Designing a minibinder against a haloacid dehalogenase

The target was a haloacid dehalogenase from Actinomycetaceae.

Target sequence: MSGGRTLRPALFDVDGTLVDSMDAVAETFDRIMREEAGIVHPREYYRRFVGPPLPESFAELGVDPGYFVGAYRRLYSARELELGLFDGIEAMLERLHEAGVPMAIATSKRTEAAVALVERLGIARRFVAVCGADESRGRTAKHWIVGDALEALEAAGVDASNAVMVGDRKYDVDGAAAHGLPTVLVRWGAAPEEEYALAWRTAETPGQLADLLICGVS

Starting binder: MSKDKNKNRLIQFVVELEDGEKFEPGFRRKVGKVKLSYQPGEDRLVIYILDSEDLDEDEIIDLIREVLKEHYGTDDFTIKKVREVELQ

The predicted pose of the binder on its target:
Amino acid sequence: MSGGRTLRPALFDVDGTLVDSMDAVAETFDRIMREEAGIVHPREYYRRFVGPPLPESFAELGVDPGYFVGAYRRLYSARELELGLFDGIEAMLERLHEAGVPMAIATSKRTEAAVALVERLGIARRFVAVCGADESRGRTAKHWIVGDALEALEAAGVDASNAVMVGDRKYDVDGAAAHGLPTVLVRWGAAPEEEYALAWRTAETPGQLADLLICGVS
Amino acid sequence: MSKDKNKNRLIQFVVELEDGEKFEPGFRRKVGKVKLSYQPGEDRLVIYILDSEDLDEDEIIDLIREVLKEHYGTDDFTIKKVREVELQ
């Protein structure tokens, strides 16, 4: 008889998945590296830094993370106020809500910044919990944050044993895999092409993603 | 030297599937302190190992074969390590 699997609850990354922040992130890196380090890369190069924690990104760029993270955040704060959702995300979240799919956020963005962003964008009500990095406790790697989201869902009475991660980068895959969860990578995000082979599934559009999460797989 | 002892390793393996084979969408198995999850793709099964036992690669492959045999009735699959990630 029916052996379909439910794919719920759903855990979402923010930057590059729900929020169209890739240009803002790339521009901010480009400006900081040009102005503070005299280093020039094509703007598109910096899209690779949508997803990983800022200190690791600046270390990879060969500069002092202590200075550069602060400079980045100061410059980025104005751009963050202008960020919007990708086309189709609001409709997708509504469809998932109406279908009874519980949702939570698991993001490498600092928790307080993630909360402020989703509240400003009017989507906070869709999520049981908004979980991000806790730098004061050193809990910044995605697997910690996914764990926090699962714990929050269970505390709210949601059975998270069939949870699925939705993200756009390998960090989402790895964070979810540490908890035995599959990941859907969205193709509208920041991932280099080779990262898609790491995912359980990919989605071309928010509509397809909603279809997958609502209808499940057989 | 304790290079073989990494309790925070995530190791990815791929199992190649024969034509027409299907695996159920993701399930999880714990063997001792080692966790496995199976995440089928179109033509392969992706297996993640969260290693807290400091097993070497051959031991992990043997564990994967045991689990596959128990779950699918056979362990006659090609199993390849794809990558290893230290979790922070």

Every structure and every statement about binding here came from computation, not from experiment.

In round 1, the binder was changed by Glu24Gln + Pro25Glu + Pro40Met, with no net effect on predicted binding. The backbone of binder Pro40 had hydrogen-bonded to target Trp200, which methionine only grazed. Position 25 lost its faint touch on Trp200, and position 24 made no lasting contact either way. These losses were apparently tolerable, and the starting design remained the parent, the design on which the next mutations were made.

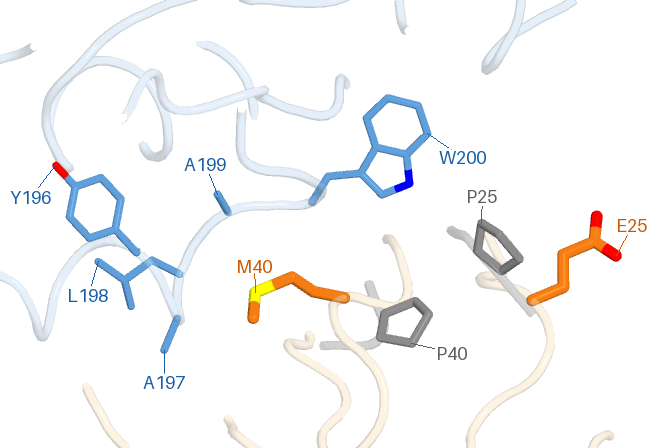
Pro25Glu and Pro40Met near target Tyr196 to Trp200, with the old binder laid onto the new pose, old side chains gray, new ones orange and target residues blue. Throughout, dashed lines are the polar contacts of just the one model drawn; only those that persist from model to model count as bonds in the text.

In round 2, the modelled grip of the Gly26Ser + Arg28Glu + Arg83Ile variant loosened greatly, and it could not be placed reliably. Binder Arg28 had hydrogen-bonded to the backbone of target Ser161 and Gly180, while binder Arg83 formed a salt bridge with target Asp174. Neither glutamate nor isoleucine can play those roles, which may explain the loss. The parent was kept.

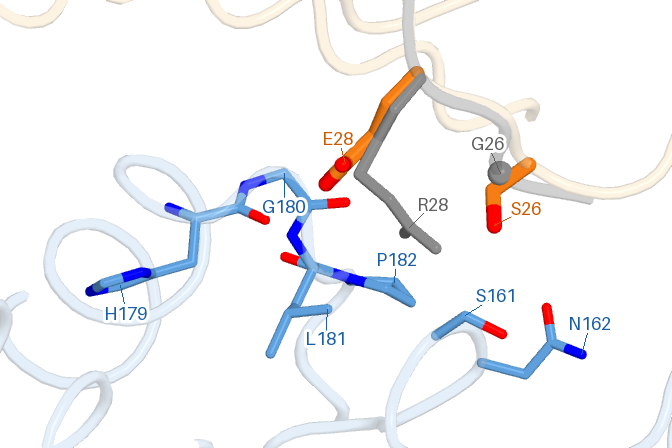
Arg28Glu and Gly26Ser laid onto the earlier pose, near target Ser161, Asn162 and Gly180.

Round 3 tested Gly41Ser + Leu87Ala, and predicted binding went down sharply, leaving no trustworthy pose. Binder Leu87 had rested against target His143, a contact alanine may be too short to keep. Gly41 had no lasting contact, but its share of the loss could not be separated. Both mutations were dropped.

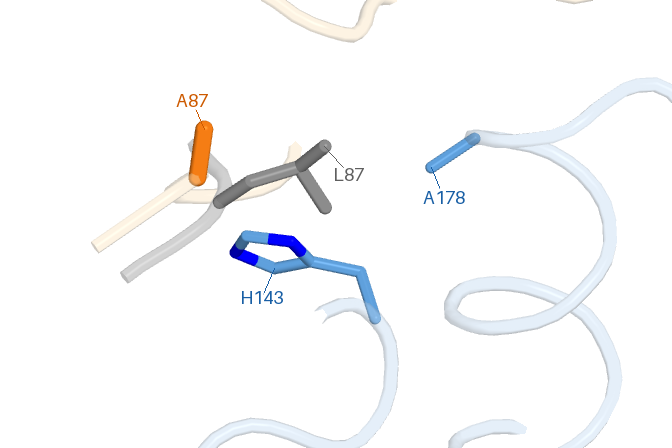
Leu87Ala with target His143 and Ala178.

In round 4, the computed verdict on Arg28Tyr + Gln39His was greatly improved binding. On the binder's third strand, Gln39 had lain against target Pro182. His39 reached Leu181 and Trp200 as well, and hydrogen-bonded to target Arg5 and the Gly180 backbone. Tyr28 gave up the arginine's contacts, so the histidine, a flat ring with polar nitrogens, was the likelier source of the gain. The binder also moved, pairing its Glu42 with target Arg201. This variant became the parent.

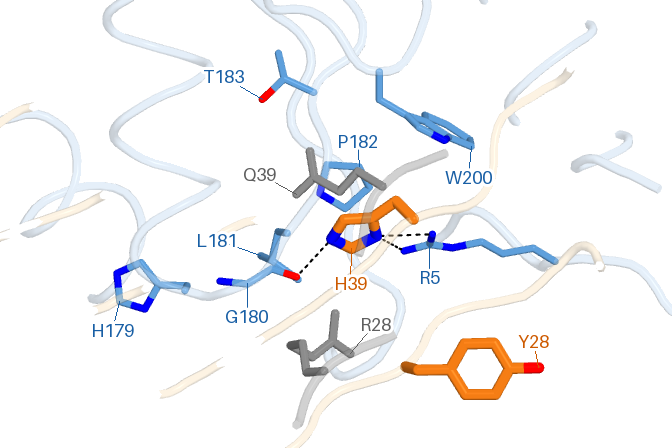
Gln39His and Arg28Tyr with target Arg5, Gly180, Leu181, Pro182 and Trp200.

For round 5, the short version on Gln12His + Leu50Lys + Val85Thr was a prediction of much worse binding, with no dependable placement. Binder Gln12 had touched target Leu198 and hydrogen-bonded to its backbone, Val85 had leaned on target Asp174, and Leu50 had brushed target Ala178. Histidine may have missed the hydrogen bond, or lysine may have brought an unwelcome charge. The parent stayed.

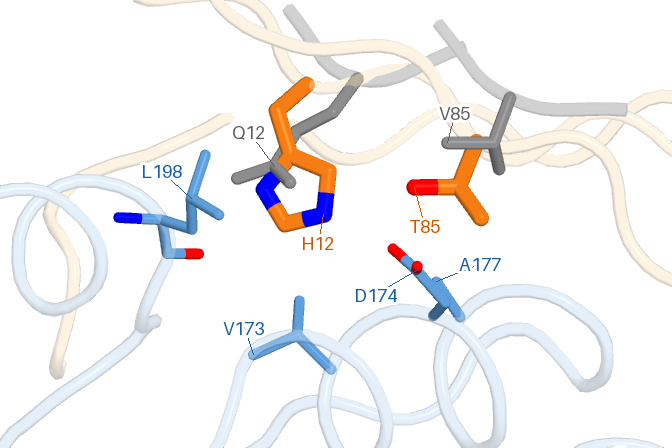
Gln12His and Val85Thr laid onto the earlier pose, near target Asp174 and Leu198.

Round 6 modified the binder through Gly41Ala + Tyr48Phe + Leu50Gln, and its predicted affinity rose. Binder Tyr48 had contacted target Ala177, whereas Phe48 covered Val173 too, suggesting that a ring without a hydroxyl suited this nonpolar helix face. Gln50 sat more firmly against target Ala178 than leucine had, while Ala41 only skimmed target Trp200. As the binder resettled, its Pro25 met target Val217 and its Phe27 met target Leu7 and Asn162, although the bonds to Arg5 and Arg201 disappeared. All three mutations were carried forward.

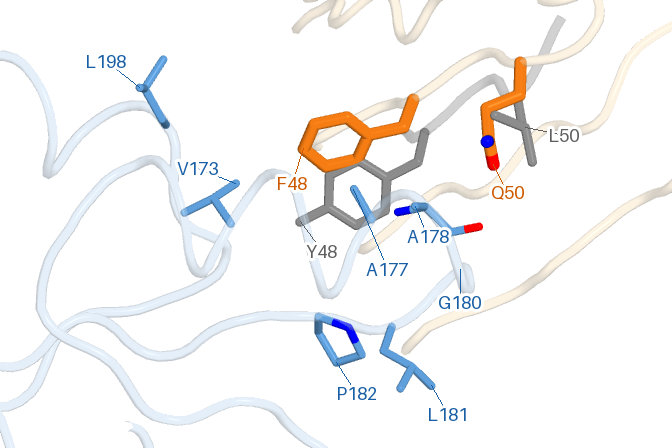
Tyr48Phe and Leu50Gln with target Val173, Ala177 and Ala178.

In round 7, the binder was changed by Asp19Glu + Pro25Gly, and a large impairment was predicted. Position 19 stayed clear of the target, but Gly25 lost the proline's contact with target Val217. In the altered pose, binder Phe27 left Leu7 and Asn162, and binder Gln12 lost its bond to Leu198. Trading rigid proline for flexible glycine may have unsettled the loop. The parent was retained.

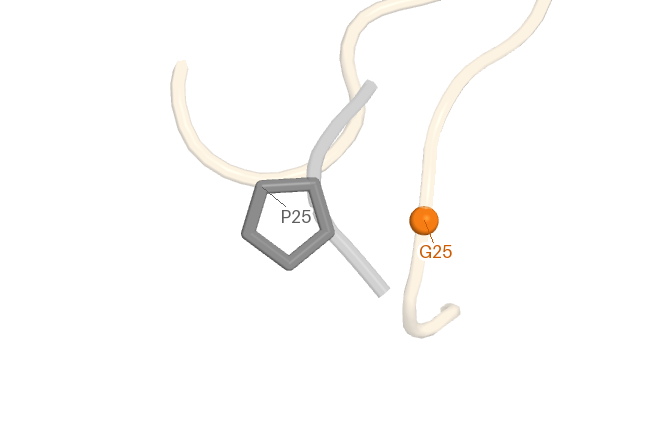
Pro25Gly, with the old binder laid onto the new pose and no target residue near enough to draw.

In round 8, the predicted grip of the Glu24Arg + Gly26Tyr + His39Arg variant loosened markedly. Binder Arg39 kept the histidine's contacts with target Pro182 and Trp200, adding Leu181 and a bond to the Gly180 backbone, so local contacts did not explain the drop. Arg24 found no partner, and Tyr26 merely brushed Gly180. The binder moved and lost contacts at Pro25 and Phe27, perhaps because tyrosine was too bulky for the loop. The variant was discarded.

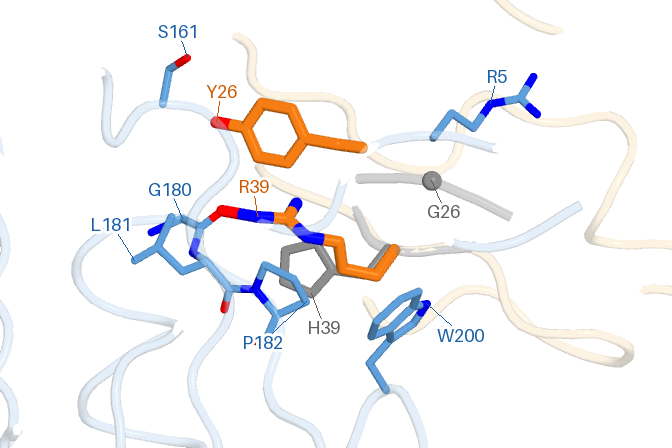
His39Arg and Gly26Tyr with target Gly180, Leu181, Pro182 and Trp200.

Round 9 introduced Glu24Arg + Phe48Leu + Gln88Asn, and computed binding went down steeply. Binder Leu48 still met target Ala177 but no longer reached Val173, consistent with a need for the larger ring. The backbone of binder Asn88 kept the bond to target Trp144 and added one to His143. Arg24 again had no partner, while binder Val85 left Asp174 and Phe27 left Leu7 and Asn162. The parent stood.

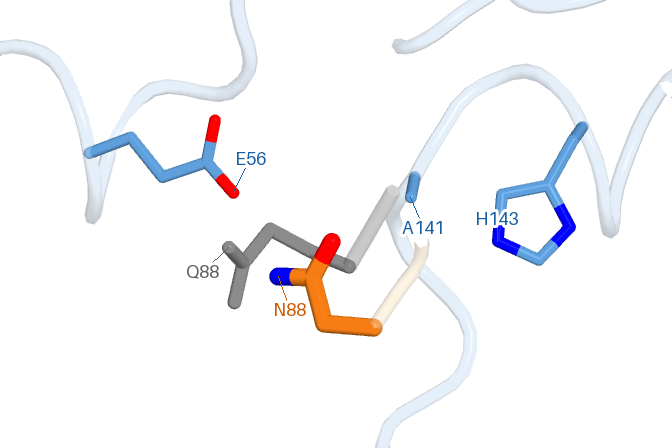
Gln88Asn with target Glu56, Ala141 and His143.

In round 10, the modelled verdict on Tyr28Met + His39Tyr + Arg44Ser was reduced binding. Binder Tyr39 kept the contacts with target Pro182 and Trp200 and bonded to the backbone of Gly180 and Leu181. Position 28 traded target Met1 for His179 and Gly180. Short Ser44, however, lost the arginine's hydrogen bond to the target Ala199 backbone. That loss, with those at binder Pro25 and Phe27, may have outweighed the gains, and the parent was kept.

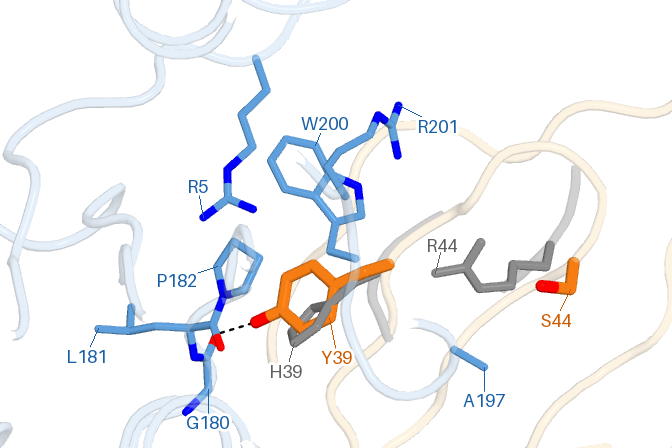
His39Tyr and Arg44Ser with target Gly180, Leu181, Pro182, Ala197 and Trp200.

For round 11, the short version on Pro25Arg + Gly26Ile + Leu87Arg was that binding was expected to be much worse. Binder Ile26 settled against target Pro182 and Trp200, but Phe27 lost its hold on Pro182, Leu7 and Asn162 as the binder moved. Arg25 left target Val217 for Arg5, a like charge. Arg87 abandoned the leucine's contacts with target His143 and Ala178, suggesting a preference for a nonpolar side chain there. None was carried forward.

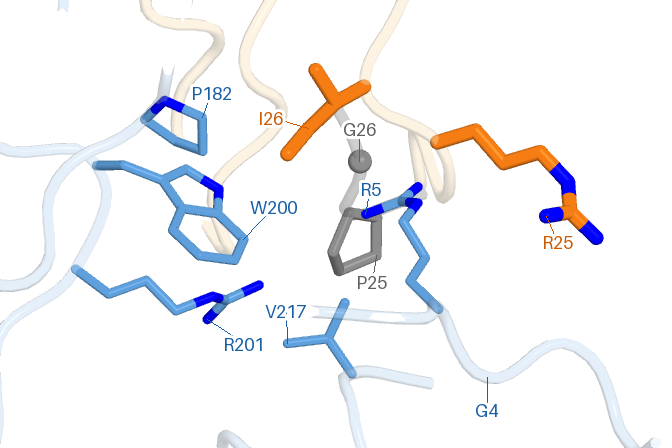
Gly26Ile and Pro25Arg with target Arg5, Pro182, Trp200 and Val217.

Round 12 modified the binder through Tyr28Arg + Tyr38Phe + Lys81Leu, and its computed affinity rose. Binder Tyr28 had touched target Met1, whereas the restored arginine again donated hydrogen bonds to the backbone of Ser161 and Gly180. Positions 38 and 81 made no lasting contact, though they may have acted through the fold. In the new pose, binder Glu24 formed a salt bridge with target Arg201. The Pro25 and Phe27 contacts with Val217, Leu7 and Asn162 vanished, so these were evidently not essential. This variant became the parent.

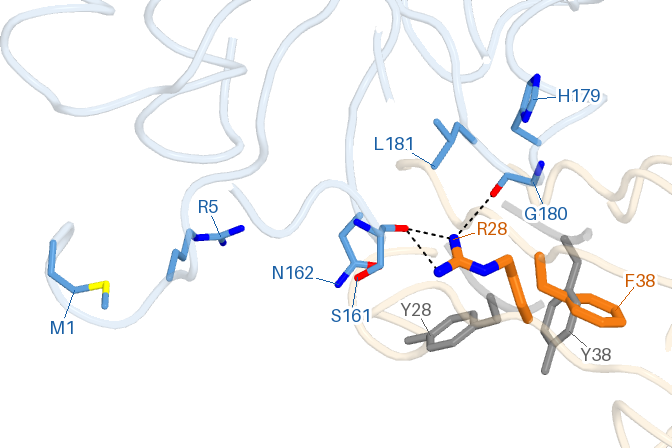
Tyr28Arg and Tyr38Phe with target Met1, Ser161 and Gly180.

In round 13, the binder was changed by Leu10Lys + Glu24Tyr + Leu87Asp, and what followed was a severe predicted impairment, with no credible pose. Binder Leu10 had lain against target Asp174 and Ala177, and Leu87 against His143. Charging both leucines probably spoiled that packing, and Tyr24 could not keep the salt bridge to target Arg201. The parent stayed.

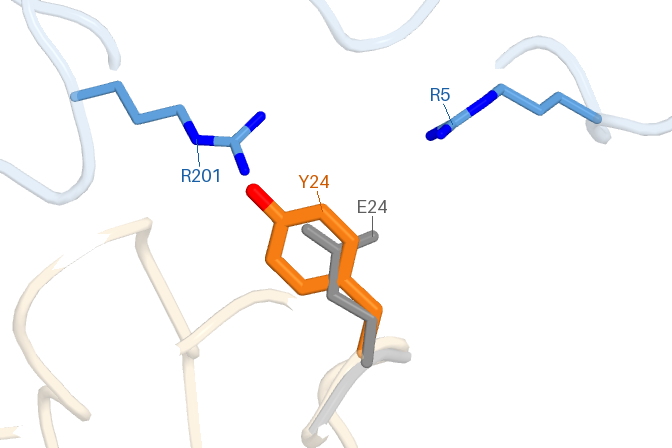
Glu24Tyr laid onto the earlier pose, near target Arg5 and Arg201.

In round 14, the computed grip of the Leu10Arg + Arg28Leu + Arg44Tyr variant loosened drastically, and its placement was uncertain. Binder Arg28 had bonded to the backbone of target Ser161 and Gly180, and Arg44 to that of Ala197 and Ala199. Round 4 had tolerated losing Arg28, so replacing both arginines while charging position 10 may have been the difficulty. The variant was dropped.

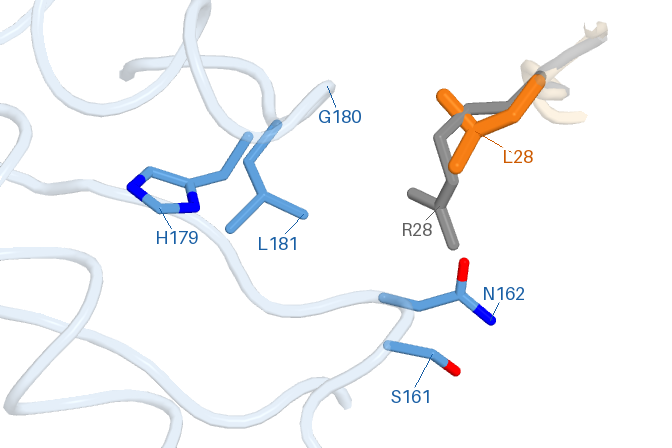
Arg28Leu laid onto the earlier pose, near target Ser161 and Gly180.

Round 15 tested Glu24His + Ala41Val + Phe48Met, and predicted binding went far down, without a convincing pose. Histidine probably could not replace binder Glu24 opposite target Arg201. Branched Val41 may have crowded target Trp200, where alanine had fitted, and flexible Met48 may have covered Val173 and Ala177 less well than the ring. The parent was kept.

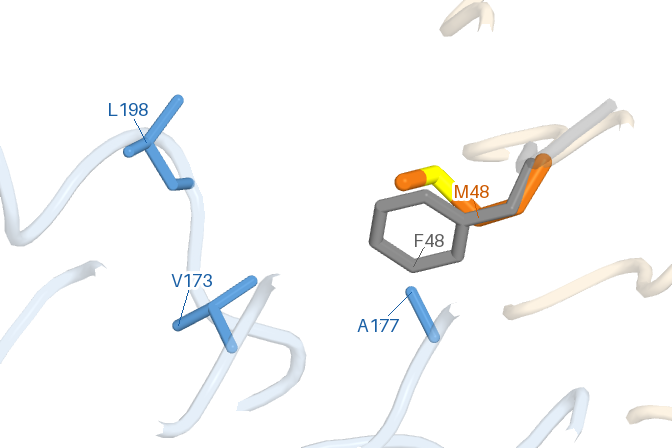
Phe48Met with target Val173, Ala177 and Leu198.

The best design was therefore that of round 12, predicted to bind far better than the start and with a confidently modelled interface. It carried Tyr38Phe + Gln39His + Gly41Ala + Tyr48Phe + Leu50Gln + Lys81Leu.

Final binder: MSKDKNKNRLIQFVVELEDGEKFEPGFRRKVGKVKLSFHPAEDRLVIFIQDSEDLDEDEIIDLIREVLKEHYGTDDFTIKLVREVELQ

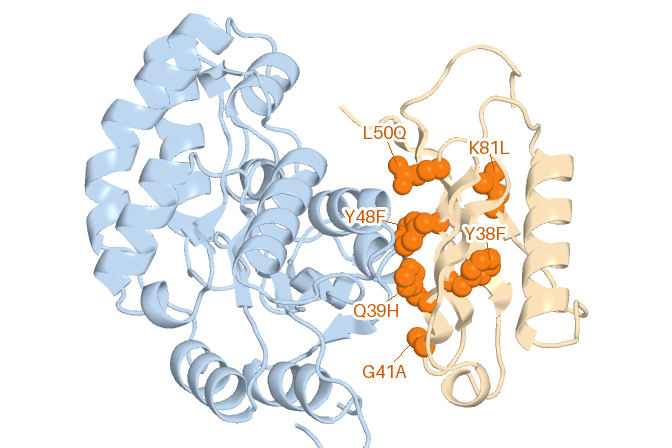
The final complex, with the target pale blue, the binder pale orange and side chains that differ from the start as orange spheres.

Because mutations always came in groups, the preferences at single positions were inferences. The predictions favored a binder with histidine at 39 against target Leu181, Pro182 and Trp200, and a small alanine at 41. Along the target helix bearing Val173, Asp174, Ala177 and Ala178, they favored binder Phe48, Leu10, Val85 and Gln50, with Leu87 against target His143. Binder Arg28, Arg44 and Gln12 supplied hydrogen bonds to the target backbone. Binder Arg83 paired with target Asp174, and binder Glu24 and Glu42 with target Arg201.

The changes to avoid, on these predictions, were charges at binder positions 10 and 87, a shorter side chain at 44 or 87, leucine or methionine at 48, and bulky residues in place of Gly26.